# Sequence changes in a nanobody directed at a DUF2835 protein

The starting design was a nanobody (VHH) of 119 residues that could not be placed with confidence on its target, a DUF2835 domain-containing protein from Pseudoalteromonadaceae. None of the binders described here was made or assayed; all structures and binding effects were predicted.

Target sequence: MQEYFFSMYLDYEQCLDFYNGSIKFVQVVEDGGKRIRFPVIHVRKFVSSIGIRGRFRLCLDEQSAFISLEKIA

Starting binder sequence: EVQLVESGGGLVQPGGSLRLSCAASGFTVNGYAMSWVRQAPGKGLEWIGRIAQYFVPSYNPSLKSLVTISRDNSKNTLYLQMNSLRAEDTATYYCARNRRGSLDRYDIWGQGTTVTVSS

Residues were numbered sequentially along each chain, without an antibody numbering scheme. Each design was built on the running best and compared with it.

## Design 1: A52H, V56P and R100F

Compared with the starting design, the binder carrying A52H, V56P and R100F showed a predicted loss of affinity. It altered two CDR2 residues and traded a CDR3 charge for an aromatic ring. Neither binder had a reliable placement, so contacts could not explain the loss.

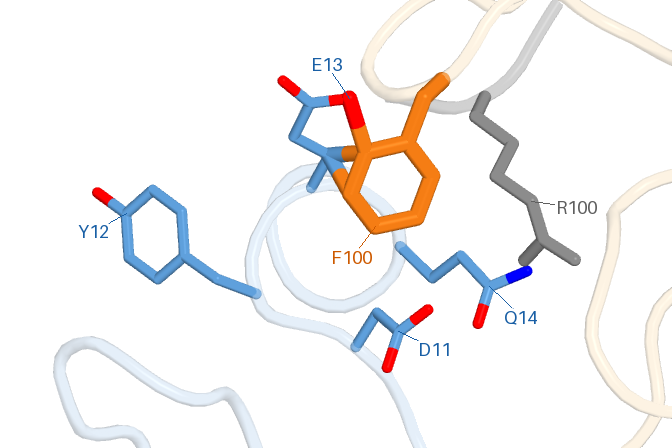
R100F with target Asp11, Tyr12, Glu13 and Gln14; in all close-ups the old side chain is gray, the new one orange and the target's residues blue. These views use one predicted model apiece and draw its polar contacts as dashes; a bond that most other predictions lack is treated as absent in the text.

## Design 2: G101R

For the G101R variant, the computed verdict was an impaired binder. A long, charged side chain replaced a flexible CDR3 glycine, but the binding geometry remained too uncertain to suggest a cause.

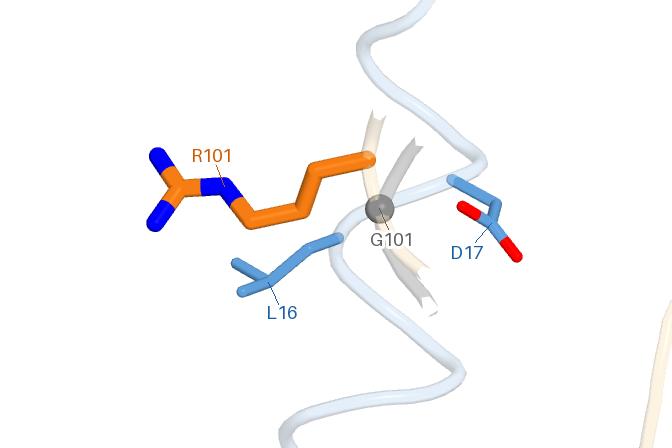
G101R with target Leu16 and Asp17, the old binder laid onto the new pose.

## Design 3: R50Y, R100S and L103Q

Where R50Y, R100S and L103Q were made, predicted affinity slipped. The binder gave up two positive charges and a hydrophobic CDR3 side chain, and still had no settled position on the target.

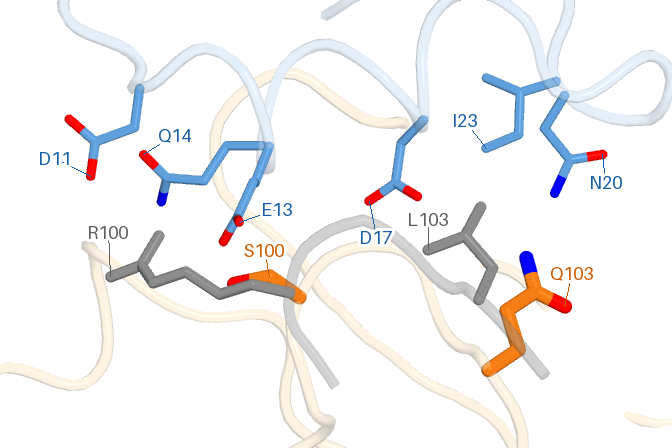
L103Q and R100S with target Glu13, Gln14, Asp17, Asn20 and Ile23.

## Design 4: R99A, L103G and R105Y

With R99A, L103G and R105Y, the binder was expected to bind less tightly. All three changes lay in CDR3, two of them removing most or all of a side chain. No dependable interface emerged to account for the result.

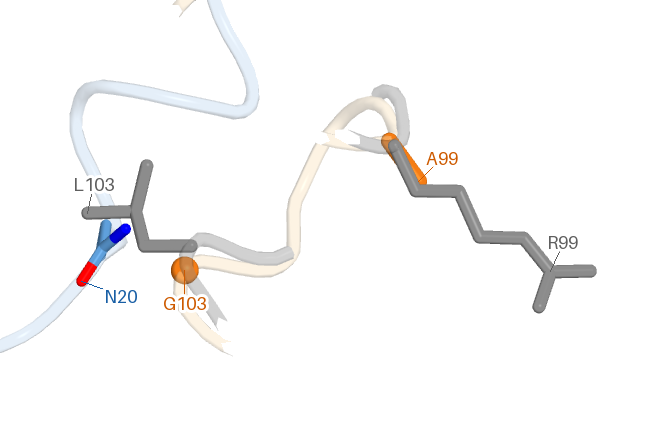
L103G and R99A with target Asn20, the old binder laid onto the new pose.

## Design 5: G31A, R100K and L103Y

The modelled effect of G31A, R100K and L103Y was unfavorable for binding. Adding a methyl group in CDR1 and an aromatic ring in CDR3, while conserving the charge at position 100, left the binder's orientation unresolved.

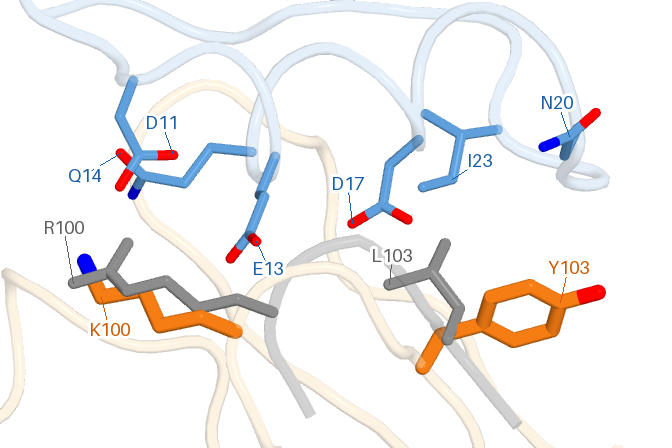
L103Y and R100K with target Glu13, Gln14, Asp17, Asn20 and Ile23.

## Design 6: F55K

F55K was predicted to weaken affinity for the target. Replacing this CDR2 ring with a charged chain may have removed a useful hydrophobic surface, although neither binder was placed well enough to show it.

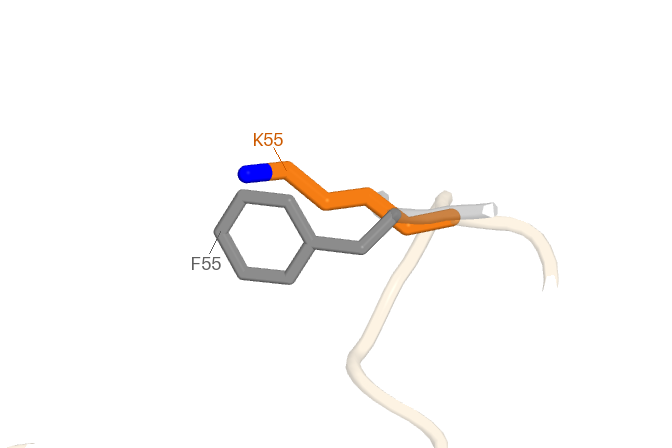
F55K, the old binder laid onto the new pose, with no target residue near enough to draw.

## Design 7: R50K, F55Y and R100L

Relative to the running best, still the starting design, the binder carrying R50K, F55Y and R100L lost predicted affinity. Two conservative CDR2 changes accompanied the removal of a CDR3 charge, and there were again no trustworthy contacts to interpret.

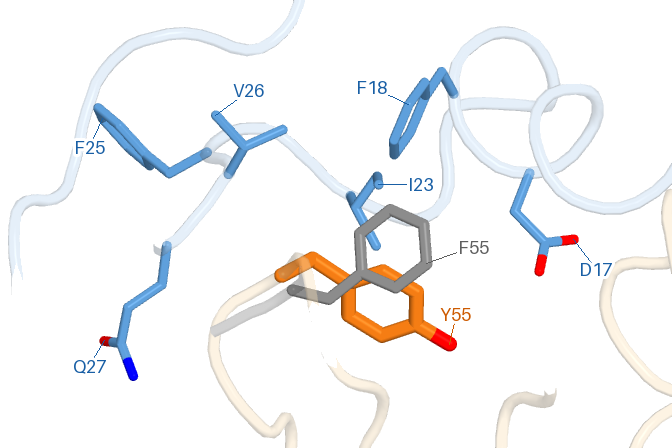
F55Y with target Asp17, Phe18, Ile23 and Val26.

## Design 8: V56P

The V56P variant was computed to be an improved binder and became the running best. The nanobody now took up a defined position, with Pro56 of CDR2 resting against Phe25, Val26, Gln27 and Arg37 on the target's strands.

Nearby, binder Tyr54 lay against target Met8 and Leu10, hydrogen-bonded to the backbone of Tyr9, and paired its own backbone with that of Gln27. Binder Phe55 met target Asp17, Phe18 and Ile23. Proline restricts backbone rotation and may have held this stretch of CDR2 in a suitable shape. The same change had been part of design 1, where A52H, R100F or both apparently outweighed it.

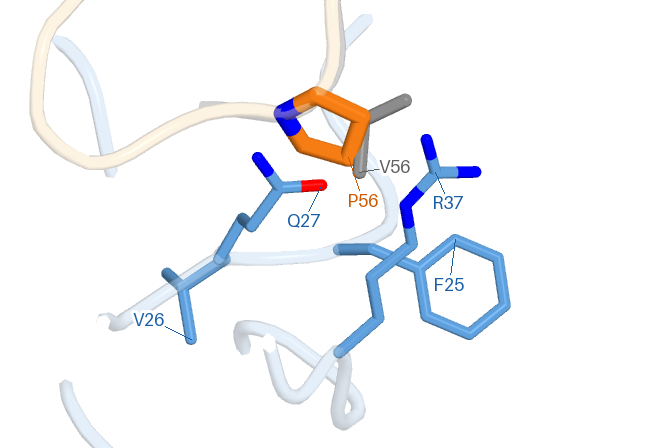
V56P with target Phe25, Val26, Gln27 and Arg37.

## Design 9: Y54I, F55H and L103H

Where Y54I, F55H and L103H were introduced, predicted affinity fell steeply. The binder could no longer be placed reliably. Besides the two CDR2 aromatics, it had lost Leu103, which had leaned on target Asp17, Asn20 and Ile23. Polar histidines plausibly suited the surface around Ile23 poorly, but no single change could be blamed.

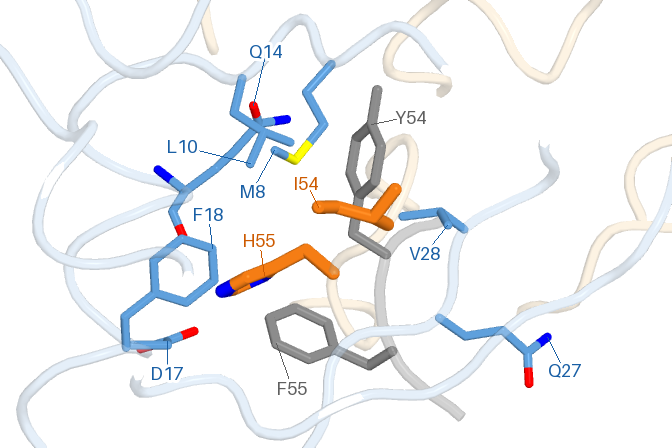
Y54I and F55H with target Met8, Leu10, Asp17, Phe18 and Gln27.

## Design 10: G101P

With G101P, the nanobody was expected to bind less tightly. Gly101 had only grazed Glu13 and Asp17 on the target's helix, yet its replacement left the whole placement uncertain. Such light contacts did not explain the loss; in this sequence context, CDR3 may have needed the flexibility of glycine.

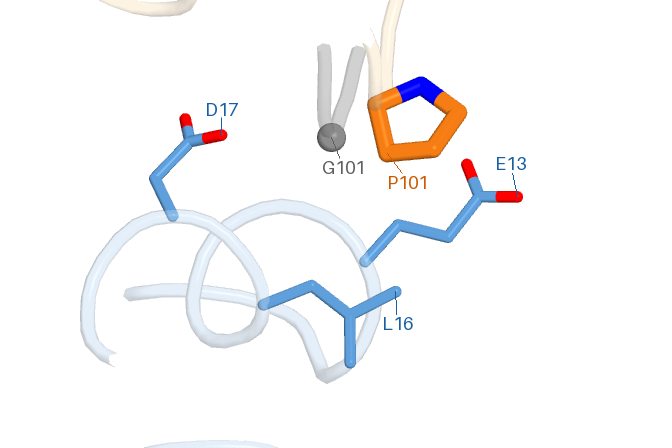
G101P with target Glu13, Leu16 and Asp17.

## Design 11: P57L

The predicted effect of P57L was favorable for binding, and the change was carried forward. Pro57 in CDR2 had brushed target Gln27 and Arg37, whereas Leu57 made no persistent contact, and binder Pro56 ceased to rest on target Val26. The gain was therefore probably indirect, perhaps arising from a relaxation of the loop once it no longer held consecutive prolines.

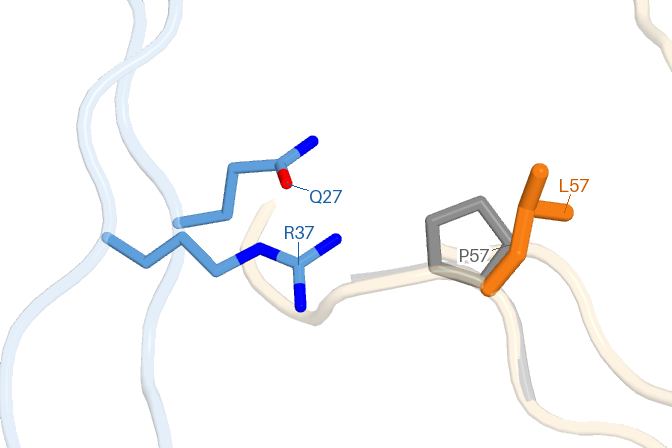
P57L with target Gln27 and Arg37.

## Design 12: A33H, F55V and G101P

Together, A33H, F55V and G101P improved computed affinity and gave a new running best. In CDR1, Ala33 had made no lasting contact, while the larger His33 reached target Asp17 and Ile23. Val55 kept the contact with Ile23 but lost those that Phe55 had made with Asp17 and Phe18.

The backbone hydrogen bond from binder position 101 moved from target Asp17 to Asn20. Binder Arg100 gained a salt bridge with Asp17 and a hydrogen bond to the Glu13 backbone, and binder Tyr54 picked up target Val28. Since G101P alone had been unfavorable, its effect seemed to depend on the surrounding sequence, or to be offset by the accompanying changes.

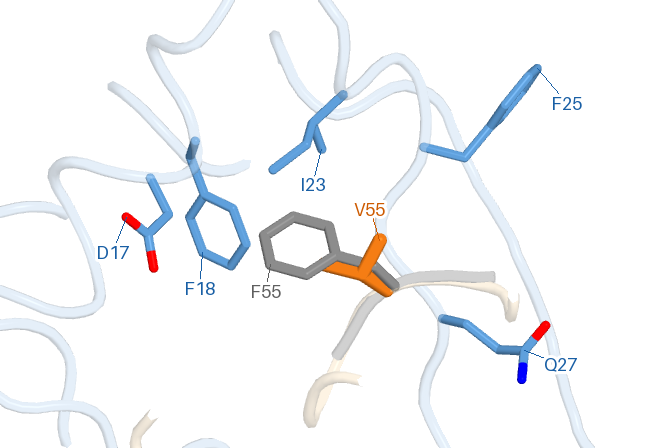
F55V with target Asp17, Phe18 and Ile23.

## Design 13: V29I, V55F and R100P

In comparison to the running best, the binder carrying V29I, V55F and R100P showed a predicted gain in affinity, and all three changes were kept. The restored Phe55 spanned target Asp17, Phe18, Ile23 and Val26, where valine had reached only Ile23. Position 29 in CDR1 had no stable contact before or after.

Pro100 lay against target Glu13 and Asp17, giving up the arginine's salt bridge, hydrogen bond and contact with Gln14. Binder Tyr32 now met Gln14 and binder Pro101 met target Leu16, while Tyr54 lost Val28. Refilling the largely hydrophobic patch opposite position 55 was a plausible source of the gain, although that change was not tested alone.

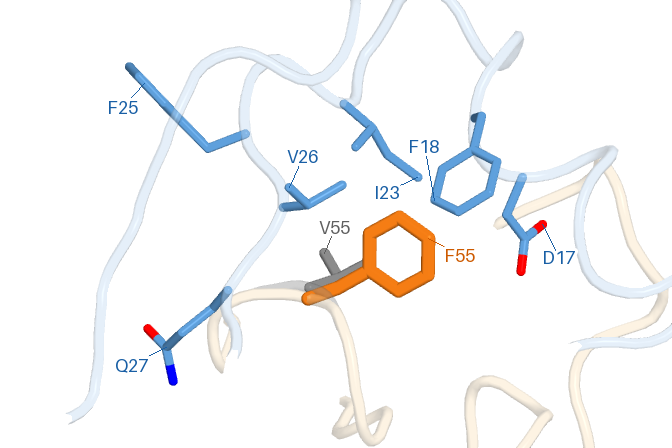
V55F with target Asp17, Phe18, Ile23 and Val26.

## Design 14: F55Y

For the F55Y variant, the computed verdict was a severely impaired binder. Tyr55 retained target Phe18 and Ile23 but lost Asp17 and Val26. The only chemical difference was a hydroxyl group, which suggested that the site lacked either room for it or a partner to repay the cost of burying it.

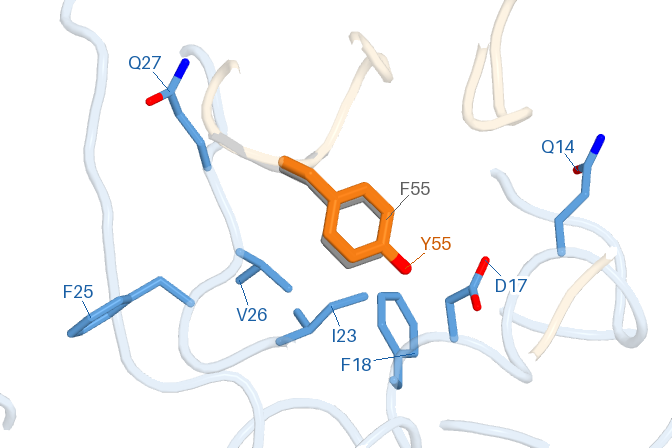
F55Y with target Gln14, Asp17, Phe18, Ile23 and Val26.

## Design 15: Q53H, P100R and P101L

Where Q53H, P100R and P101L were made, modelled affinity declined. His53 in CDR2 lost the glutamine's faint contact with target Gln27. Leu101, like proline, touched target Leu16 and kept the backbone hydrogen bond to Asn20.

Arg100 recovered its salt bridge with target Asp17 and its bond to the Glu13 backbone, and lay along Glu13, Gln14 and Leu16, while binder Tyr32 lost Gln14. These added polar contacts did not yield a better design, possibly because removing both prolines loosened CDR3.

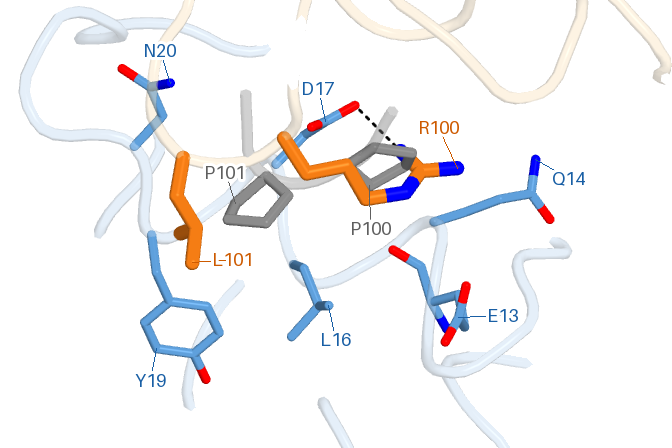
P100R and P101L with target Glu13, Gln14, Leu16, Asp17 and Asn20.

## Design 16: H33A, P101G and L103S

With H33A, P101G and L103S, the binder was expected to bind about as tightly, and the running best was retained. His33 had pressed against target Asp17 and hydrogen-bonded to it, whereas Ala33 scarcely reached it. Gly101 moved its backbone hydrogen bond from target Asn20 to Asp17, and the contact with Leu16 passed to binder Pro100. Ser103 exchanged the leucine's packing against Asn20 and Ile23 for a hydrogen bond to Asn20. Target Leu16, Asp17 and Asn20 thus all kept partners, which may explain the even outcome.

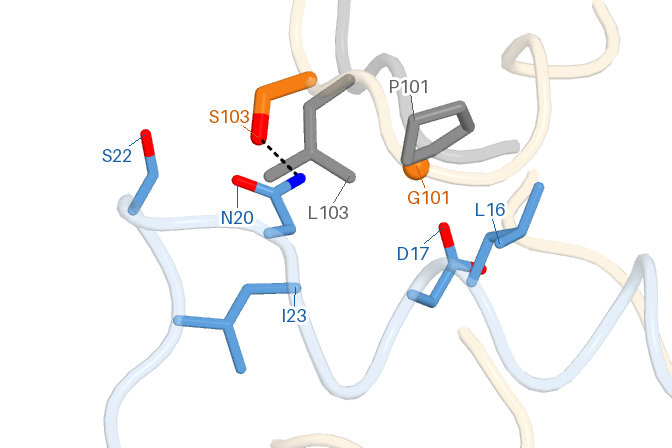
P101G and L103S with target Leu16, Asp17, Asn20 and Ile23.

## Design 17: Y54R, F55Y and S102F

The predicted effect of Y54R, F55Y and S102F was strongly unfavorable for binding. No reliable placement remained. Arginine put a charge where Tyr54 had covered target Met8 and Leu10, and a bulky ring replaced Ser102, which had skimmed target Asp17 and Asn20. F55Y alone had already caused a large predicted loss, so the cost of the other two changes was unclear.

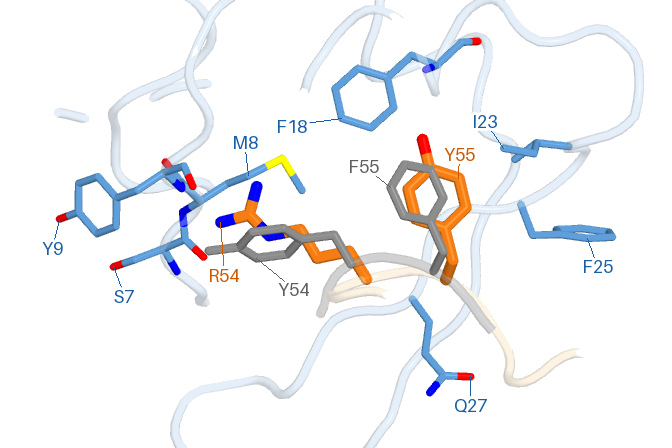
F55Y and Y54R with target Met8, Tyr9, Phe18, Ile23 and Gln27, the variant laid onto the earlier design's pose.

## The final design and the target's preferences

Design 13 was the best overall, differing from the start by V29I, A33H, V56P, P57L, R100P and G101P. It was predicted to bind far better than the starting design, and its interface was modelled with moderate confidence.

Final binder sequence: EVQLVESGGGLVQPGGSLRLSCAASGFTINGYHMSWVRQAPGKGLEWIGRIAQYFPLSYNPSLKSLVTISRDNSKNTLYLQMNSLRAEDTATYYCARNRPPSLDRYDIWGQGTTVTVSS

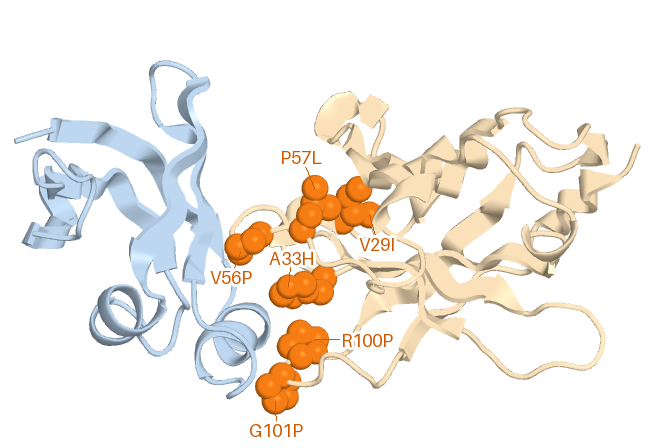
The final complex, with the target pale blue, the binder pale orange and side chains that differ from the start as orange spheres.

The predictions favored an interface anchored by CDR2: tyrosine at binder position 54 against target Met8 and Leu10, phenylalanine at 55 against Phe18, Ile23 and Val26, and proline at 56 against the strands. Leucine was preferred to proline at 57, despite making no regular contact.

Along the target's helix and adjoining loop, the favored binder offered Tyr32 to Gln14, compact prolines at 100 and 101 to Glu13 and Leu16, and hydrogen bonds to Asp17 and Asn20. This region was more adaptable, since His33, Pro101 and Leu103 could be replaced together by small residues at little predicted cost, and a salt bridge to Asp17 was not required. The predictions argued most clearly against a hydroxyl or a positive charge at position 55. They also disfavored both designs that replaced Tyr54, although each altered position 55 as well.